# A minibinder against the helical face of RusA

The binder covered one exposed face of a helix in the crossover junction endodeoxyribonuclease RusA, along with the loop just beyond it. That surface offered a tryptophan, an alanine and a serine, flanked by charged side chains. All structures and binding effects here are model predictions, not experimental findings.

Target sequence: MEEIILELPFPPSVNTYWRHVGNKTLISEKGRKYASEVAWLVRRSRRFPANKKAKIVIEVYPPDKRKRDVDNLLKAPLDALVKAGVLVDDGIIDDLHIIRFPSIKGGKLVVYISELKICCSTISNKS

Starting binder, 64 residues: SNEVVLQKYDDDGTLRTFRFPKEDVSDPILHDFLYDFFDAESVYVDSNGNLVIIKDGVEYIIPV

Structure prediction before any mutation:
């Protein structure tokens, strides 16, 4: 299948995407707002097939030069893409890359979603 | 043009601009996003086809 390429807003950190109320973990106000913006932006995107494994590459363009742990930027966009229906579940992701790039005003993510293919070089000897 | 352009200042003074096609004015996904984007009390399309946003008791009518 063709690669799916999405431009998303710079996400909230995982530490602010969720909030804890008693024994429950709920999506925060910032998380809900991020998810609804993503849903609008990807409303006409193709959906990744539910029965295939995915490779995802996330390019991060931060909004400023503040120090950030890039792994804290993963949960919000992936959860938002699942809520929007682009991915059926994050459990189909077998290969995940996140790459920090130079900052730009306002920040953004660029997300590449492709099918993860089995390497069969030793089996390719055909008839 | 065929777009509606909406703007607001975030709490830090940053101007955020949002654009959408006029043909999407009735899309419920758009309404959910605008509800969140503006912290609105309600978002709907009136009988004249205009987008209405209610925030802090104030009615904003956006011609479409």
């Amino acid at each position: 299948m063709e690669e799916i390429i999405l431009e998303l807003p710079f996400p909230p950190s995982v530490n602010t995407y969720w909030r804890h109320v008693g024994n429950k973990t709920l999506i925060s106000e910032k998380g809900r707002k991020y998810a609804s913006e993503v849903a609008w932006l990807v409303r006409r995107s193709r959906r990744f097939p539910a029965n295939k494994k995915a490779k995802i590459v996330i390019e991060v363009y931060p909004p400023d030069k503040r120090k950030r742990d890039v792994d804290n930027l993963l949960k919000a966009p992936l959860d938002a893409l699942v809520k929007a229906g682009v991915l059926v579940d994050d459990g189909i992701i077998d290969d995940l890359h996140i790459i920090r790039f130079p900052s730009i005003k306002g920040g953004k993510l660029v997300v590449y979603i492709s099918e993860l293919k089995i390497c069969c070089s030793t089996i390719s000897n055909k008839s | 043009s065929n777009e509606v352009v909406l703007q607001k200042y975030d709490d830090d003074g940053t101007l955020r601009t949002f654009r959408f096609p006029k043909e999407d004015v009735s899309d419920p996904i758009l309404h959910d996003f605008l509800y969140d984007f503006f912290d609105a009390e309600s978002v709907y399309v009136d009988s004249n086809g205009n987008l209405v946003i209610i925030k802090d008791g104030v009615e904003y009518i956006i011609p479409v």

In the starting design, binder F18, F20, I29, L30 and F33 gathered around target W40. Binder R16, D24, D36 and D39 formed salt bridges nearby. Each trial made substitutions in the incumbent, the best design so far, and was compared with it. Substitutions always refer to the binder.

## The tryptophan patch and its charged rim

Trial 1 introduced I29D/D36Y, which likely lost to the incumbent on binding. Both positions lay in the binder's first helix. I29 had rested against target A39 and W40, while D36 had formed a salt bridge with target R32, touched K33 and hydrogen-bonded to S36. The variant could not be placed reliably on the target, so its new contacts were unknown. Putting a charge on a nonpolar patch and removing one from beside basic residues could each have hurt.

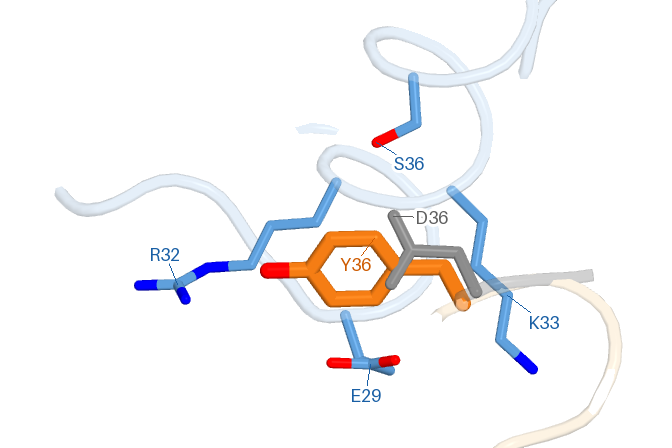
D36Y is shown near target E29, R32, K33 and S36, with the old side chain gray, the new one orange and target residues blue. Only one of the repeated predictions is pictured each time, with dashes for its possible hydrogen bonds; the text counts only contacts that most of the models share.

In trial 2 the binder carried R16H/P21D, and its predicted affinity fell. On the second strand, binder R16 had paired with target E37, and P21 had only grazed target W40 and R43. No dependable pose emerged. Histidine is shorter than arginine and mostly neutral, so it may have failed to sustain the salt bridge, while losing proline may have loosened the backbone.

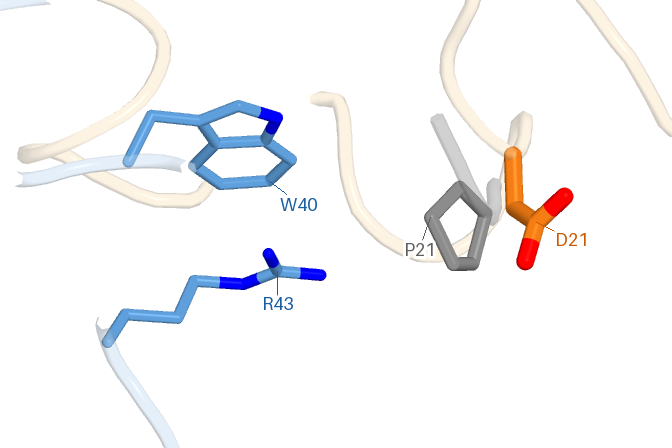
P21D is shown with target W40 and R43.

For trial 3, R16K/L30D, association was predicted to be disfavored relative to the incumbent. Lysine kept the positive charge that had faced target E37, though with less reach and fewer hydrogen-bond donors. Binder L30, in the first helix, had lain against target W40, where aspartate would be costly to strip of water. That made L30D a plausible culprit, but the pose was uncertain and the two effects could not be separated.

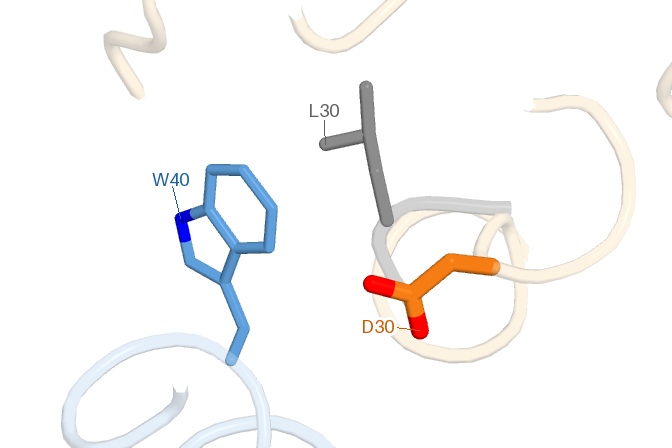
L30D is shown beside target W40, with the variant laid onto the earlier design's pose.

With D24E/I29E in trial 4, the interface was likely worse than the incumbent's. Binder D24, in a loop, had touched target W40 and bridged to both R43 and R44. Glutamate preserved the charge but lengthened the side chain. At binder position 29, an acid again replaced the hydrocarbon covering target A39 and W40. The binding mode was unresolved here too, though both acidic replacements were consistent with a need for nonpolar packing.

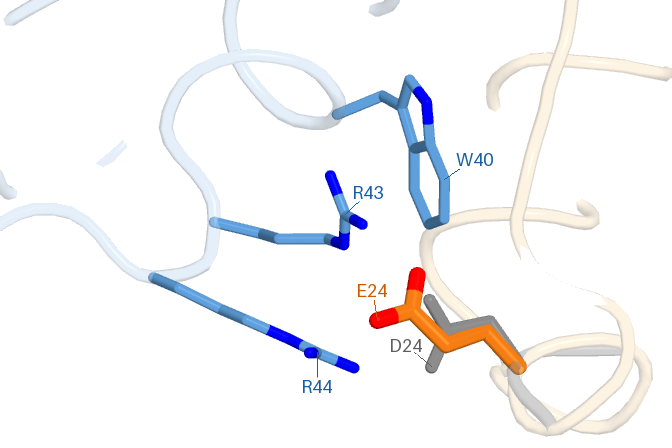
D24E is shown with target W40, R43 and R44, with the variant laid onto the earlier design's pose.

Under L30E/F33Y in trial 5, predicted affinity went down. Binder L30 had contacted target W40, and F33, a helical turn away, had spanned target S36, E37 and W40. The model settled on no convincing arrangement for the variant. Both substitutions added polarity around the tryptophan, which may have made that patch harder to bury. The starting design remained the incumbent.

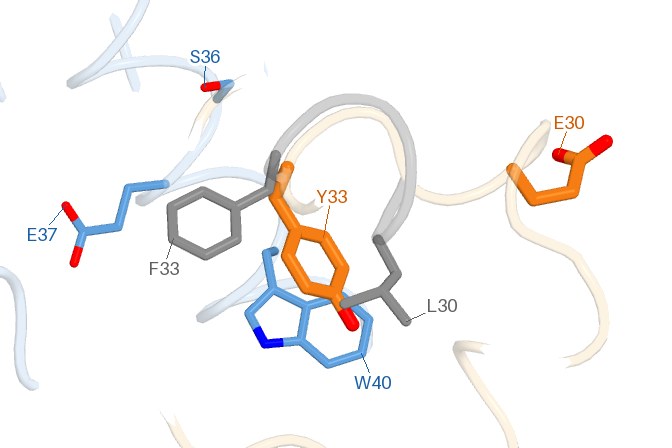
F33Y and L30E are shown with target S36, E37 and W40, with the variant laid onto the earlier design's pose.

## The periphery of the interface

Trial 6 made the substitutions D32Q/I54V, and they raised predicted affinity. Binder position 32, in the first helix, only brushed target S36 as either aspartate or glutamine. Position 54, on the fourth strand, had no persistent target contact before or after. The contacts did not explain the gain, although glutamine generally suits a helix better than aspartate does. Both substitutions were carried forward.

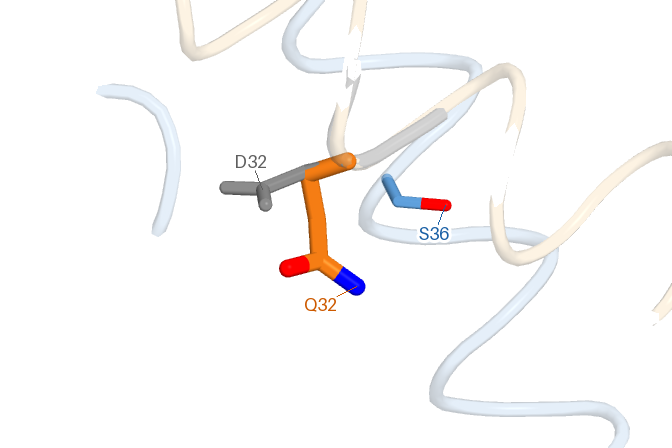
D32Q is shown beside target S36.

Against this new incumbent, Y35R/F37L in trial 7 likely won on binding. Both positions belonged to the binder's first helix, and neither the old aromatic residues nor their replacements held a steady contact with the target. Any benefit was presumably indirect, perhaps through the helix-forming tendencies of arginine and leucine. The pair joined the incumbent.

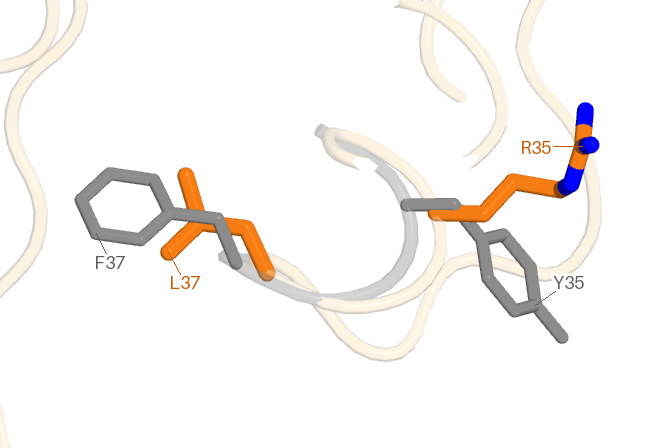
Y35R and F37L are shown, with no target residue close enough to be drawn.

Once the binder carried T14N/V58K in trial 8, its computed affinity rose. These positions sat on the binder's second and fifth strands, and neither engaged the target consistently in either design. The contacts offered no explanation. Both substitutions were kept.

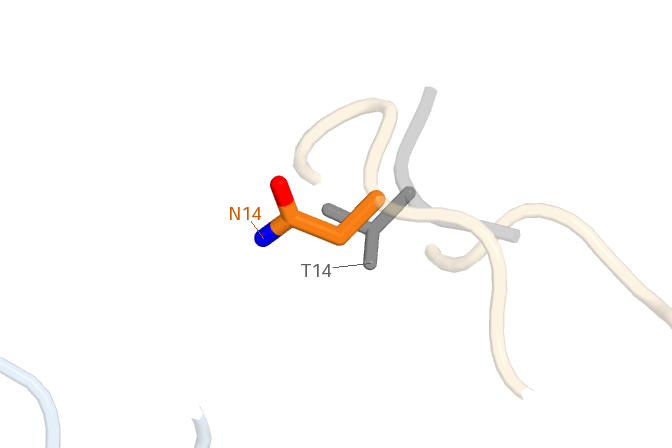
T14N is shown, with no target residue close enough to be drawn.

For D39G/Y60I in trial 9, modelled association was favored over the incumbent. Binder D39, in a loop, had formed a salt bridge with target K33 but also sat near the like charge of target E29. Glycine gave up both interactions, and binder D36 gained packing against target R32. Position 60, on the fifth strand, made no lasting target contact as tyrosine or isoleucine. Relief of repulsion may have outweighed the lost bridge, although a contribution from Y60I could not be excluded. This variant became the incumbent.

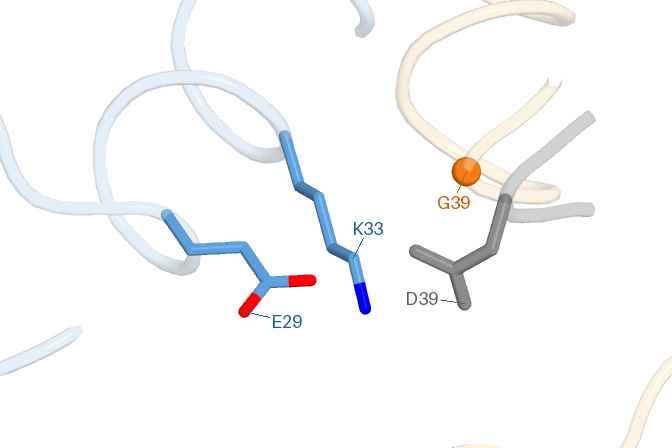
D39G is shown with target E29 and K33.

## Where the two helices meet

With L30Y/D36S in trial 10, the interface was likely far worse than the incumbent's. Binder L30 had packed against target W40, while D36 had lain against target R32, K33 and S36, hydrogen-bonding to the last. The variant had no trustworthy pose. Tyrosine may have been too bulky or polar for the leucine's place, and serine removed a negative charge from a basic neighborhood.

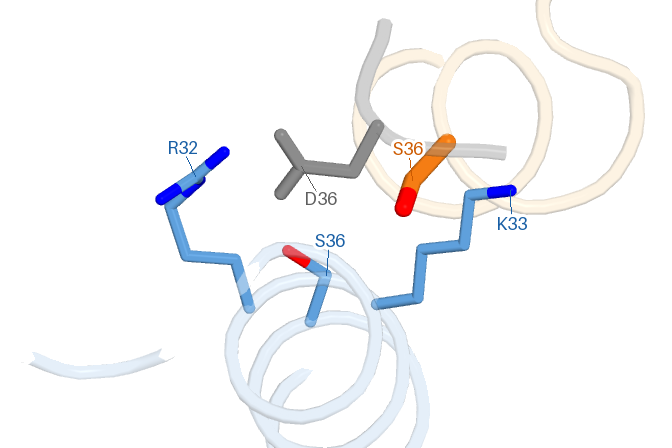
D36S is shown with target R32, K33 and S36.

Under R16Y/F33R in trial 11, predicted affinity dropped sharply. Tyrosine could not reproduce the salt bridge from binder R16 to target E37, and arginine put a charge where binder F33 had covered target S36, E37 and W40. No reliable complex was obtained, so nothing indicated that the new arginine could take over the pairing with target E37.

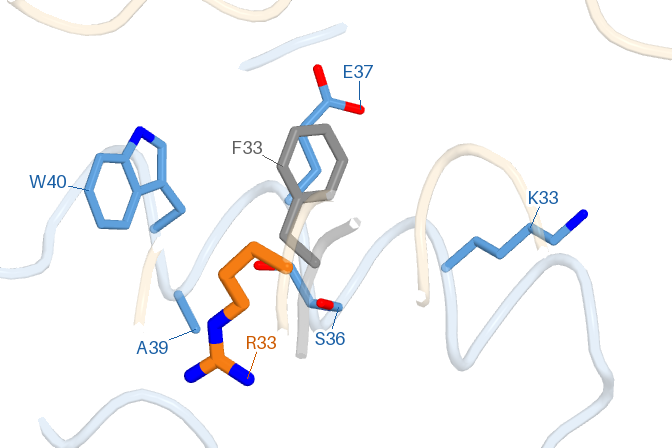
F33R is shown with target K33, S36, E37, A39 and W40.

Trial 12 combined F33Y/D36L, which greatly lowered predicted affinity. Binder Y33 kept the phenylalanine's packing partners and added a hydrogen bond to target E37, but the salt bridge from binder R16 to that glutamate disappeared. Binder L36 still touched target R32 and K33 while losing both the packing and the hydrogen bond with S36. The hydroxyl may have competed with the arginine, a reminder that a new hydrogen bond can come at the expense of an existing interaction.

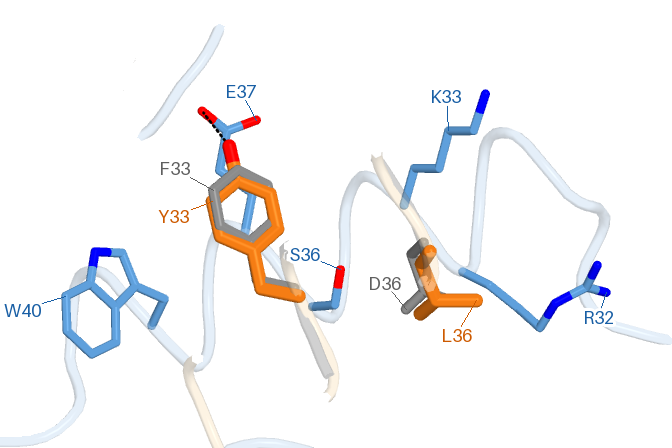
F33Y and D36L are shown with target R32, K33, S36, E37 and W40.

In trial 13, F33L/D36T likely lost to the incumbent on binding by a wide margin. Binder L33 still reached target S36, E37 and W40. Binder T36 retained all the aspartate's partners, including the hydrogen bond to target S36, and binder F18 gained packing on target E37. These contacts did not account for the loss. What changed was their chemistry: an aromatic ring and a negative charge were gone, and either might have mattered.

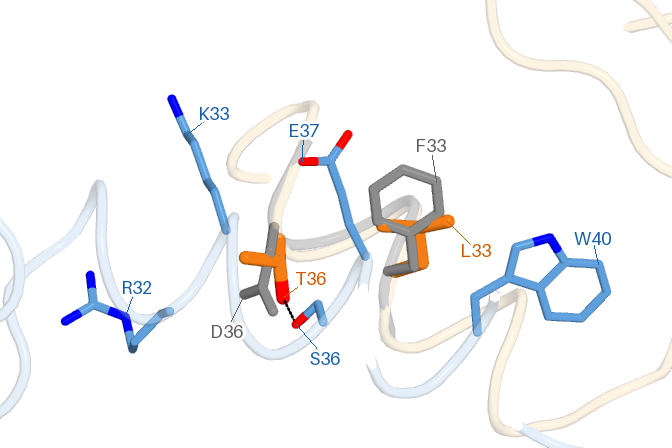
F33L and D36T are shown with target R32, K33, S36, E37 and W40.

## The binder's first helix and the loop before it

When the binder carried D27E/L30Q in trial 14, its expected affinity fell steeply. In the incumbent, both loop residue D27 and helical L30 lay against target W40. The variant's position on the target was uncertain. Glutamine is neutral, so charge alone seemed unlikely to explain the results at binder position 30. Every replacement there had been more polar than leucine, though each came with another substitution.

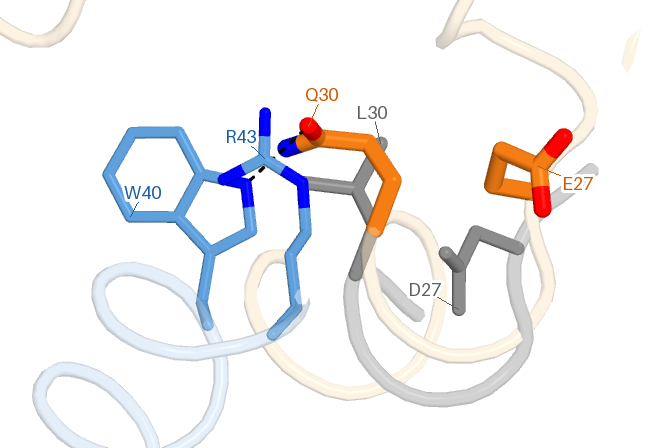
L30Q and D27E are shown with target W40 and R43.

For D36W/L37Q in trial 15, association was predicted to be strongly disfavored relative to the incumbent. Binder W36 packed against target R32, K33 and S36 but lacked the hydrogen bond to S36. Binder L37 had scarcely met target K33, whereas Q37 hydrogen-bonded to its backbone. That bond evidently did not compensate. Every replacement of binder D36 had removed its charge, suggesting that a small acid suited these basic neighbors.

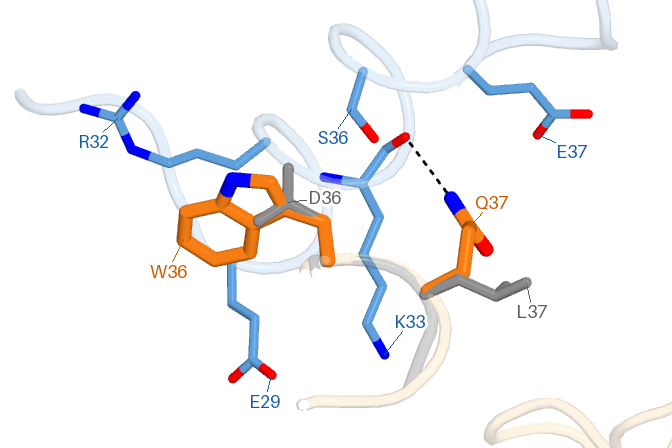
D36W and L37Q are shown with target E29, R32, K33, S36 and E37.

With D24Y/F33L in trial 16, the modelled interface was much poorer than the incumbent's. Binder Y24 packed on target W40 and R44 and hydrogen-bonded to R44, but the salt bridges to R43 and R44 were gone. Binder L33 again kept the phenylalanine's partners. Exchanging two ion pairs for a neutral contact was a plausible cost, although F33L had also appeared in another large loss and may have shared responsibility.

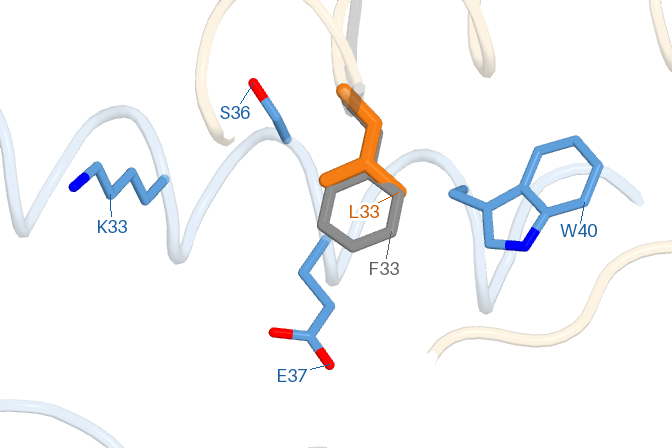
F33L is shown with target K33, S36, E37 and W40.

Under F18Q/D27F in trial 17, computed affinity went down markedly. Binder F18, on the second strand, by then only skimmed target E37, while D27 rested on target W40. The variant could not be positioned with confidence. F18 may have supported the binder's own core, and aspartate just before a helix often caps it, so either substitution might have disturbed the fold.

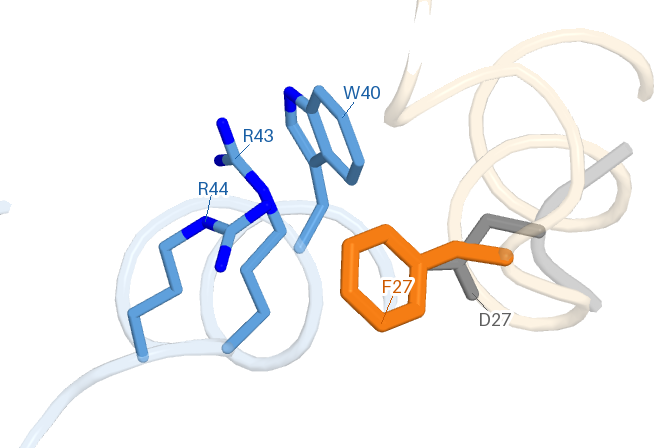
D27F is shown with target W40, R43 and R44.

## The whole interface

The best design overall came from trial 9 and carried T14N/D32Q/Y35R/F37L/D39G/I54V/V58K/Y60I. It was predicted to bind far better than the starting design, with a confidently modelled interface.

Final binder: SNEVVLQKYDDDGNLRTFRFPKEDVSDPILHQFLRDLFGAESVYVDSNGNLVIVKDGKEIIIPV

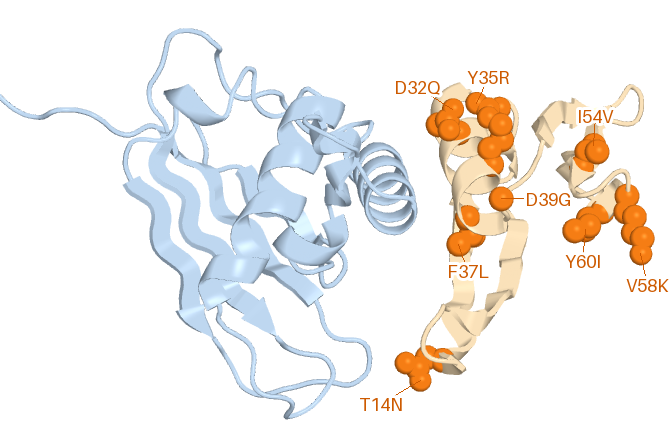
The final complex is shown with the target pale blue, the binder pale orange and the side chains that differ from the start as orange spheres.

## What this target wants

The predictions favored a nonpolar cluster around target W40, supplied by binder F20, I29, L30 and F33, with I29 also covering target A39. Leucine was preferred at binder position 30 and phenylalanine at 33. Around that cluster they favored complementary charges: binder R16 against target E37, D24 against target R43 and R44, and D36 beside target R32 and K33, hydrogen-bonded to S36. Binder D27 added packing on target W40, and D11 touched target K30.

The predictions argued against polar or charged replacements in the cluster, against neutralizing binder positions 16, 24 or 36, and possibly against an acid near target E29. Gains came from peripheral substitutions that left the central residues intact. Because every trial changed two positions, these preferences remain inferences about the individual side chains.